Mutating a nanobody against GlcG

The nanobody covered a largely hydrophobic surface of the GlcG protein, where leucines and phenylalanines from helices and loops lay beside a few glutamines and an arginine. All structures and outcomes described here were computed from models of the interface, and none was measured.

Target sequence: MKGLTLERADRLASHALAEGGRRGFAPLAVAVLDAGGNTIVAKRGDGAGHLRIAIAEGKAWGALGLGLNTRDIVALSHQIPQFVAALAATSGGRVLPSPGGLILREGEEVLGAIGLSGDTGDNDEICAHAALEAEGLTPLPARF

Starting nanobody: EVQLVESGGGLVQAGGSLRLSCVASGITVSRRILAWYRQPPGNERDWVATIFREVPVEADSVKGRFTVSRDNAKNTLYLQMNSLEPEDTATYYCWDVHTNIWGQGTLVTVSS

Predicted structure:
Amino acid sequence: MKGLTLERADRLASHALAEGGRRGFAPLAVAVLDAGGNTIVAKRGDGAGHLRIAIAEGKAWGALGLGLNTRDIVALSHQIPQFVAALAATSGGRVLPSPGGLILREGEEVLGAIGLSGDTGDNDEICAHAALEAEGLTPLPARF
Amino acid sequence: EVQLVESGGGLVQAGGSLRLSCVASGITVSRRILAWYRQPPGNERDWVATIFREVPVEADSVKGRFTVSRDNAKNTLYLQMNSLEPEDTATYYCWDVHTNIWGQGTLVTVSS
């Protein structure tokens, strides 16, 4: 498996949850996917609701599928809401216009994506960024 | 490097048809979110249509009259415009969402 090992994905997931704990955010779920959109690891923090894993996976999956971080999908949903709605419907709800999904890069290479759910989308995204920083990875640059 | 070049605009009578082209270089259209926008004289740009892979979506104001498509072999985005109305008069632009790059535009004038 090129790029993102289970061990590294596990550290990314743990860093994200730990950051949420340090900041006093609501309990989070996290998912880390490879570049093909396959889940490598998913974790539900204690007390996180039962929908949060699916939402975290959807954020990461939708980001990879569109080639946009979920914050950029939010911006796109404001510009072209009919298009984003059509993608959400055809993907079974896995194109989620809510922050907290980031495409992961090492240099210029896309390794996969991380998604978080449990607090506000902004707070979910903060935890995603913290995880990337801890592992020396960068997110796909913002488009909007 | 990345360029989008629109063509196919011109003067047409109401009820007529035109086909706009947007030829891309520096990107491959097959995996892009590509859109058509138009800017009527003295107004802001309005969304017309978007295509991603095999999913075209047209704005309600042009639905049934305009069709967005692409030809991957020619690296080209198309807008087929039928049953044109004077309110369709605008400069038409193509847009690549992933690079946030716009073409120069092509003018469509629909006379009554």
């Amino acid at each position: 498996m090129k790029g993102l090992t289970l061990e590294r994905a596990d550290r990314l997931a743990s860093h994200a949850l730990a950051e949420g704990g340090r900041r006093g955010f609501a309990p989070l779920a996290v998912a880390v996917l490879d570049a093909g959109g396959n889940t490598i690891v998913a974790k539900r923090g204690d007390g996180a609701g039962h929908l949060r894993i699916a939402i975290a996976e959807g954020k990461a999956w939708g980001a990879l599928g569109l080639g946009l971080n979920t914050r950029d999908i939010v911006a796109l949903s404001h510009q072209i809401p009919q298009f984003v709605a059509a993608l959400a419907a055809t993907s079974g709800g896995r194109v989620l216009p809510s922050p907290g999904g980031l495409i992961l890069r090492e240099g210029e290479e896309v390794l996969g994506a991380i998604g978080l759910s449990g607090d506000t989308g902004d707070n979910d995204e903060i935890c995603a960024h913290a995880a990337l920083e801890a592992e020396g990875l960068t997110p796909l640059p913002a488009r909007f | 490097e990345v360029q989008l070049v629109e063509s196919g605009g011109g003067l047409v009578q109401a009820g007529g048809s035109l086909r706009l082209s947007c030829v891309a270089s520096g990107i491959t259209v097959s995996r892009r979110i590509l859109a058509w926008y138009r800017q009527p004289p003295g107004n802001e740009r309005d969304w017309v249509a978007t295509i991603f892979r095999e999913v075209p979506v047209e704005a309600d104001s042009v639905k049934g009259r305009f069709t967005v498509s692409r030809d991957n072999a020619k690296n080209t985005l198309y807008l087929q415009m039928n049953s044109l109305e004077p309110e369709d008069t605008a400069t038409y632009y193509c847009w690549d969402v992933h690079t946030n790059i716009w073409g120069q535009g092509t003018l469509v004038t629909v006379s009554s």

Numbering runs sequentially along each chain and follows no antibody scheme. At the start, the binder's CDR1 and CDR2 loops gathered Ile33, Thr50, Phe52 and Val57 around target Phe83. In CDR3, Trp95 and Val97 met target Phe144, while His98 and Asn100 made hydrogen bonds. Each trial was compared with the baseline, the best design up to that point.

Trial 1 changed binder Thr50 to Ala, and predicted binding was stronger. Both side chains rested against target Phe83, but with alanine, binder Phe52 also reached target Leu87. Trimming a branched, partly polar side chain may have let the surrounding hydrophobic groups settle closer. Ala50 entered the baseline.

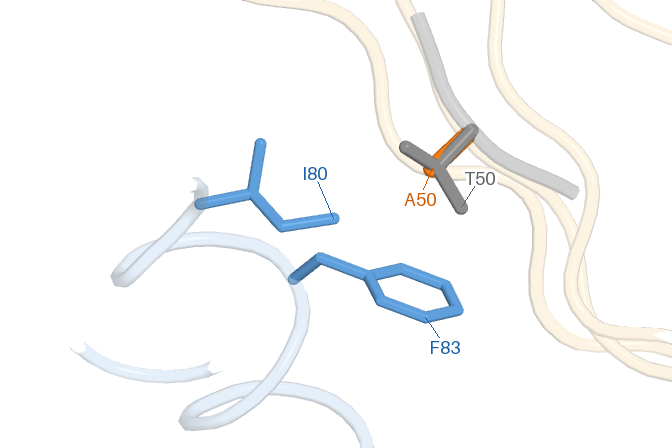
Binder Thr50 to Ala, with the old side chain gray, the new one orange, and target Ile80 and Phe83 blue. Here and below, any dashes link polar atoms that lie close in one sampled model; the text goes by what most predictions agree on, which may be fewer bonds.

Trial 2, binder Glu54 to Ser, left predicted binding about the same. Neither residue made lasting contact from this CDR2 position, which probably explains why losing the charge mattered little. The baseline kept Glu54.

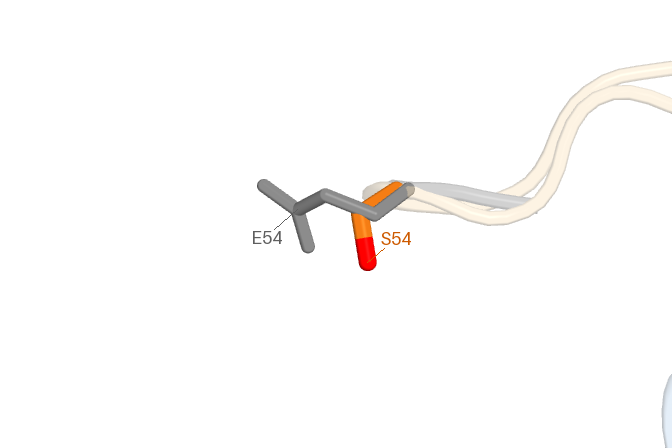
Binder Glu54 to Ser, with no target residue close enough to draw.

Trial 3 combined binder Ile33 to Val, Glu58 to Lys and Ala59 to Asn, and ranked far lower. Valine, one carbon shorter, held target Phe83 but lost Leu66. Binder positions 58 and 59 stopped grazing target Gln82, although framework Tyr37 regained a hydrogen bond to target Gln79. Thinner hydrophobic packing may have contributed, but so may the charge reversal. All three were discarded.

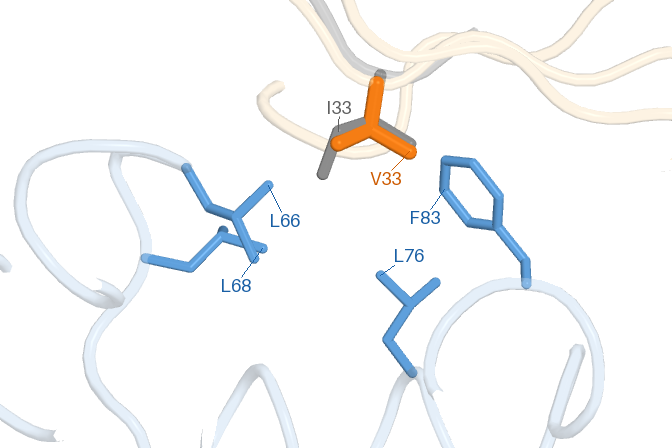
Binder Ile33 to Val among target Leu66, Leu68, Leu76 and Phe83.

In trial 4, binder Ala50 to Leu, Ile51 to Val and Val97 to Leu were predicted to weaken binding greatly. In the baseline, Ala50 had pressed on target Phe83, Ile51 had brushed it, and Val97 had met target Leu76 and Phe144. The mutant could not be placed reliably, so its contacts were unknown, and it was dropped. Crowding at position 50 was one plausible cause.

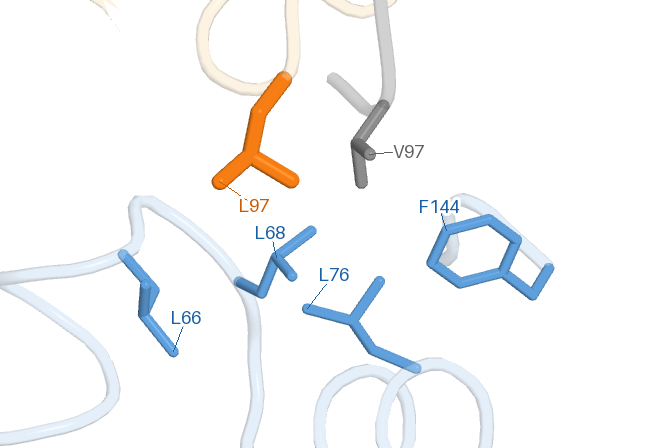
Binder Val97 to Leu with target Leu66, Leu68, Leu76 and Phe144.

Trial 5 paired binder Phe52 to Tyr with Val97 to Ile, and predicted binding was weaker. Tyrosine stayed against target Leu66, Phe83 and Leu87 and added a hydrogen bond to the Gly65 backbone. Isoleucine kept target Leu76 and Phe144, but binder Trp95 lost Leu76. The new bond may not have repaid burying a hydroxyl, or the larger residue at 97 may have disturbed its neighbour. The baseline stood.

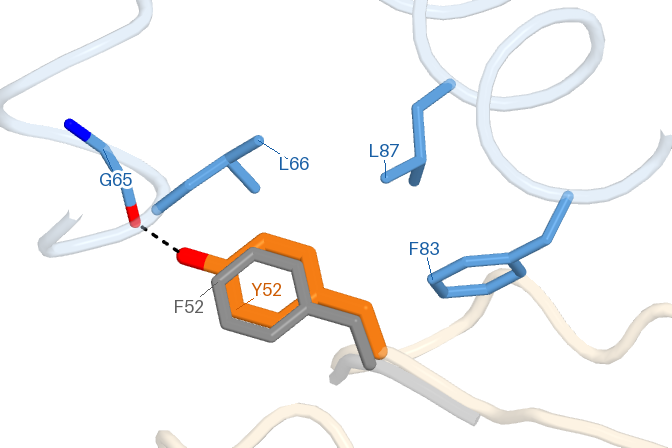
Binder Phe52 to Tyr with target Gly65, Leu66, Phe83 and Leu87.

Trial 6, binder Val55 to Tyr and Val97 to Leu, was expected to reduce affinity. Val55 had sat against target Leu87, whereas tyrosine only skimmed Phe83, Leu87 and Thr90. Leu97 added target Leu68 to its partners, and the backbone of binder Asp60 gained a hydrogen bond to target Gln82. Those additions may not have offset a poorer fit of the larger side chains. Neither mutation was kept.

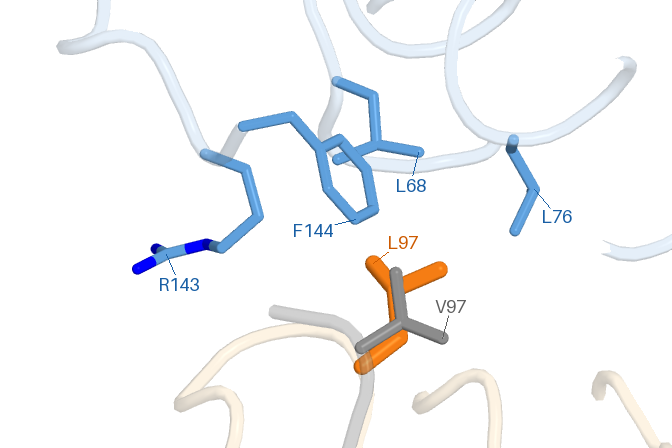
Binder Val97 to Leu with target Leu68, Leu76, Arg143 and Phe144.

Trial 7, binder His98 to Asn and Thr99 to Ser, was predicted to boost binding. Asparagine gave up histidine's packing against target Gly67 and Leu68 but preserved the hydrogen bonds, to the target Leu66 backbone and from its own backbone to target Arg143. Binder Ile33 now reached Leu68, perhaps because the smaller residue left room. Position 99 had no stable partner either way, though its contribution could not be separated. Both mutations joined the baseline.

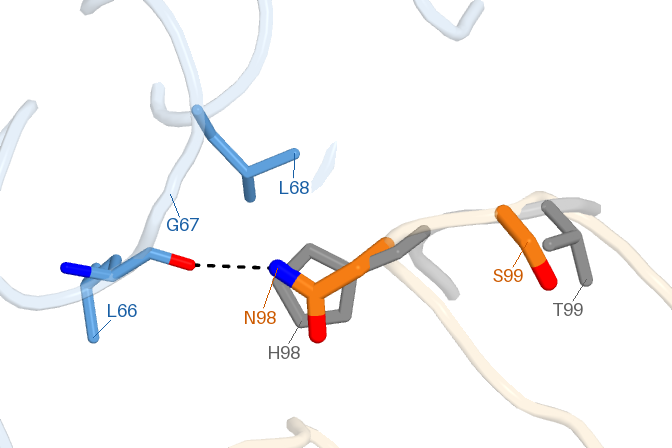
Binder His98 to Asn and Thr99 to Ser with target Leu66, Gly67 and Leu68.

Trial 8 changed binder Arg31 to Lys, Arg53 to Lys and Glu54 to Ser, and ranked about level. None of these positions engaged the target steadily before or after, and both lysines preserved a positive charge. The baseline was unchanged.

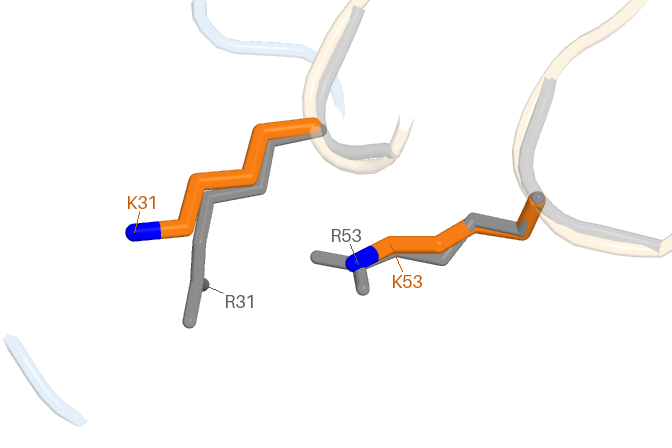
Binder Arg31 to Lys and Arg53 to Lys, with no target residue in drawing range.

In trial 9, binder Thr28 to Ile, Arg53 to Lys and Glu54 to Ser made little difference to predicted binding. All three lacked persistent contacts, so the added hydrophobic surface in CDR1 apparently had nothing to bury itself against. None was retained.

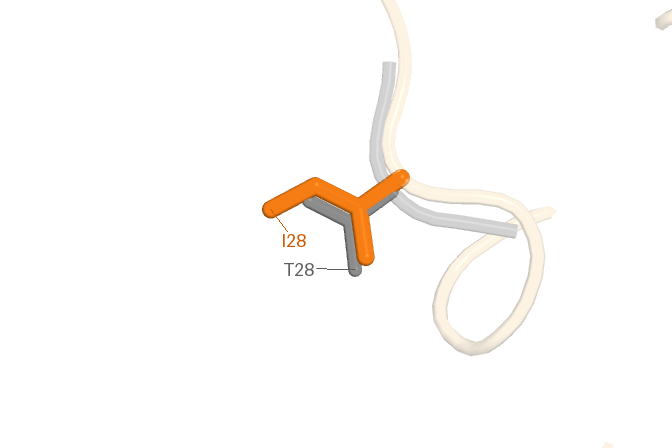
Binder Thr28 to Ile, with no target residue near enough to show.

Trial 10 introduced binder Phe52 to Tyr, Val55 to Gly and Asn100 to Tyr, and predicted binding was far weaker. Phe52 had covered target Leu66, Phe83 and Leu87, Val55 had touched target Leu87 and Thr90, and Asn100 had bonded to the target Arg143 backbone. No dependable arrangement emerged for the mutant, possibly because CDR2 and CDR3 were disturbed together. The set was rejected.

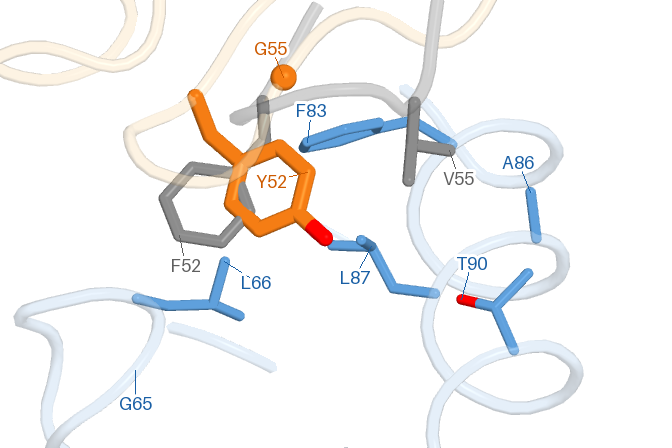
Binder Phe52 to Tyr and Val55 to Gly with target Leu66, Phe83, Leu87 and Thr90.

Trial 11, binder Ile33 to Val, Phe52 to Leu and Asn98 to Asp, was predicted to diminish binding. The nanobody shifted. Val33 traded its former partners for target Leu76, and Leu52 fell short of target Leu87. Asp98 formed a salt bridge with target Arg143 but lost the bond to Leu66. Despite new hydrogen bonds elsewhere, binder Trp95 left target Leu76 and Phe144, suggesting that polar gains did not replace the lost packing. The baseline stayed.

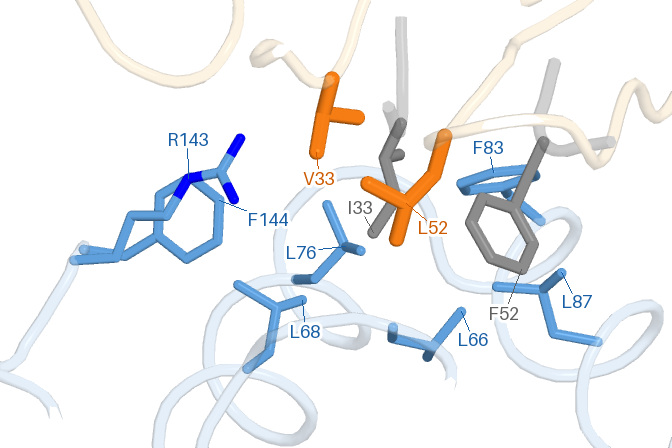
Binder Phe52 to Leu and Ile33 to Val with target Leu66, Leu68, Leu76, Phe83 and Leu87.

With binder Asn100 to Arg, trial 12 ranked lower. Arginine kept the hydrogen bond to the target Arg143 backbone but lay against that residue instead of Phe144, and binder Trp95 lost target Leu76. A long, positive side chain probably fitted poorly beside another arginine. Asn100 remained.

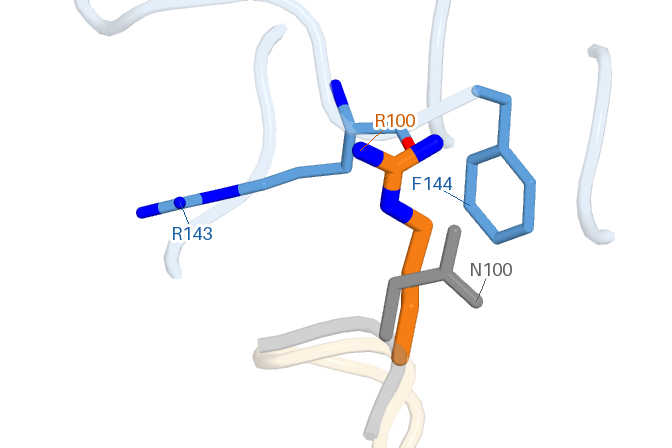
Binder Asn100 to Arg beside target Arg143 and Phe144.

Trial 13 made binder Arg53 to Lys alone, and expected affinity hardly moved. Neither side chain held on to the target, in agreement with trials 8 and 9. The baseline retained arginine.

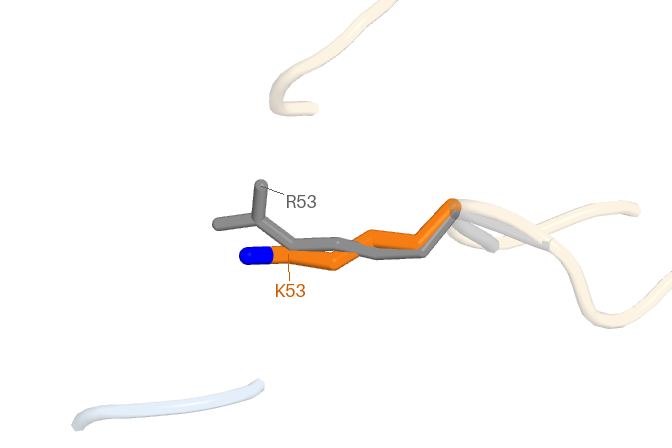
Binder Arg53 to Lys, with no target residue close enough to draw.

Trial 14 combined binder Arg31 to Lys, Glu54 to Ser and Pro56 to Ile, and was expected to enhance affinity. None made steady contact before or after, but binder Val55 gained target Phe83. Since the first two had appeared in neutral trials, replacing the rigid proline may have let CDR2 adjust, although that mutation was never tested alone. All three were carried forward.

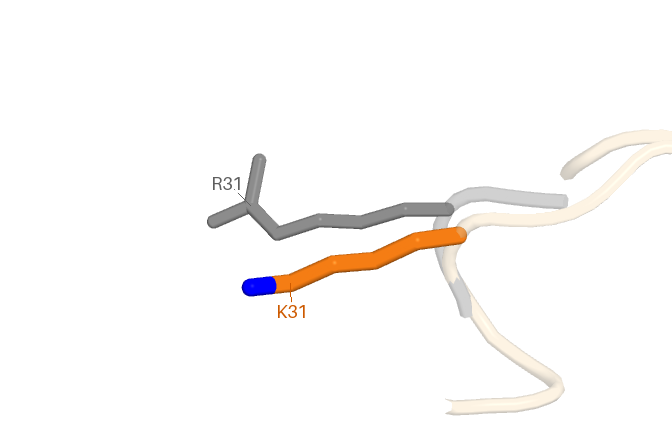
Binder Arg31 to Lys, with no target residue in drawing range.

Trial 15 changed binder Ala50 to Thr, which was predicted to weaken binding. Threonine still touched target Phe83, but binder Ile33, Phe52 and Val55 lost target Leu68, Leu87 and Thr90, respectively. This mirrored trial 1 and suggested that extra bulk here held the neighbours away from the target. Ala50 stayed.

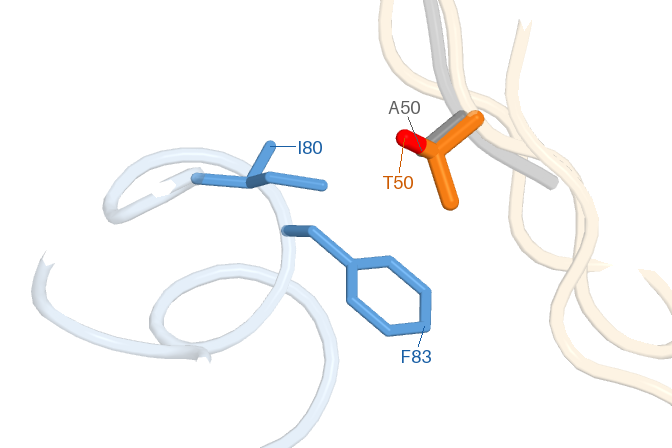
Binder Ala50 to Thr beside target Ile80 and Phe83.

Trial 16 brought together binder Phe52 to Tyr, Val57 to Thr and Asn98 to Tyr, and ranked much lower. Tyr52 again bonded to the target Gly65 backbone but lost Leu87, and Thr57 lost target Gln82. Tyr98 kept the bond to target Leu66 and leaned on Leu68, while binder Ile33 lost both leucines. The hydrogen bonds from positions 98 and 100 to target Arg143 also vanished. The large ring at 98 may have displaced its neighbours, though no single mutation could be blamed. None was adopted.

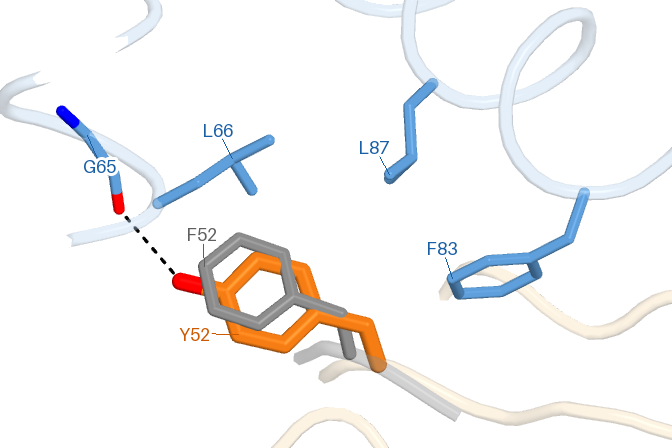
Binder Phe52 to Tyr near target Gly65, Leu66, Phe83 and Leu87.

The best design came from trial 14 and ranked far higher than the start. It carried Arg31 to Lys, Thr50 to Ala, Glu54 to Ser, Pro56 to Ile, His98 to Asn and Thr99 to Ser.

Final nanobody: EVQLVESGGGLVQAGGSLRLSCVASGITVSKRILAWYRQPPGNERDWVAAIFRSVIVEADSVKGRFTVSRDNAKNTLYLQMNSLEPEDTATYYCWDVNSNIWGQGTLVTVSS

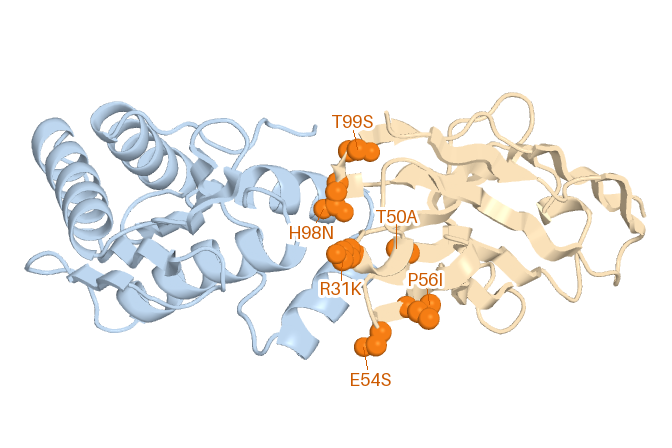
The final complex, with the target pale blue, the binder pale orange and the mutated side chains as orange spheres.

The predictions favored a close hydrophobic fit around target Phe83 and the nearby leucines, supplied by binder Ile33, Phe52, Val55 and Val57, with a small alanine at 50. Binder Trp95 and Val97 covered target Leu76 and Phe144, while framework Tyr37 and Trp47 met target Gln79, Ile80 and Gln82. Compact, neutral asparagines at binder positions 98 and 100 suited the hydrogen bonds to target Leu66 and Arg143.

The predictions disfavored threonine at binder position 50 and arginine at 100. Designs with valine at 33, tyrosine at 52 or a larger residue at 97 also ranked lower, though always alongside other mutations. Swaps at the noncontacting positions 53 and 54 did little alone, and new hydrogen bonds or a salt bridge did not rescue designs whose hydrophobic packing had loosened.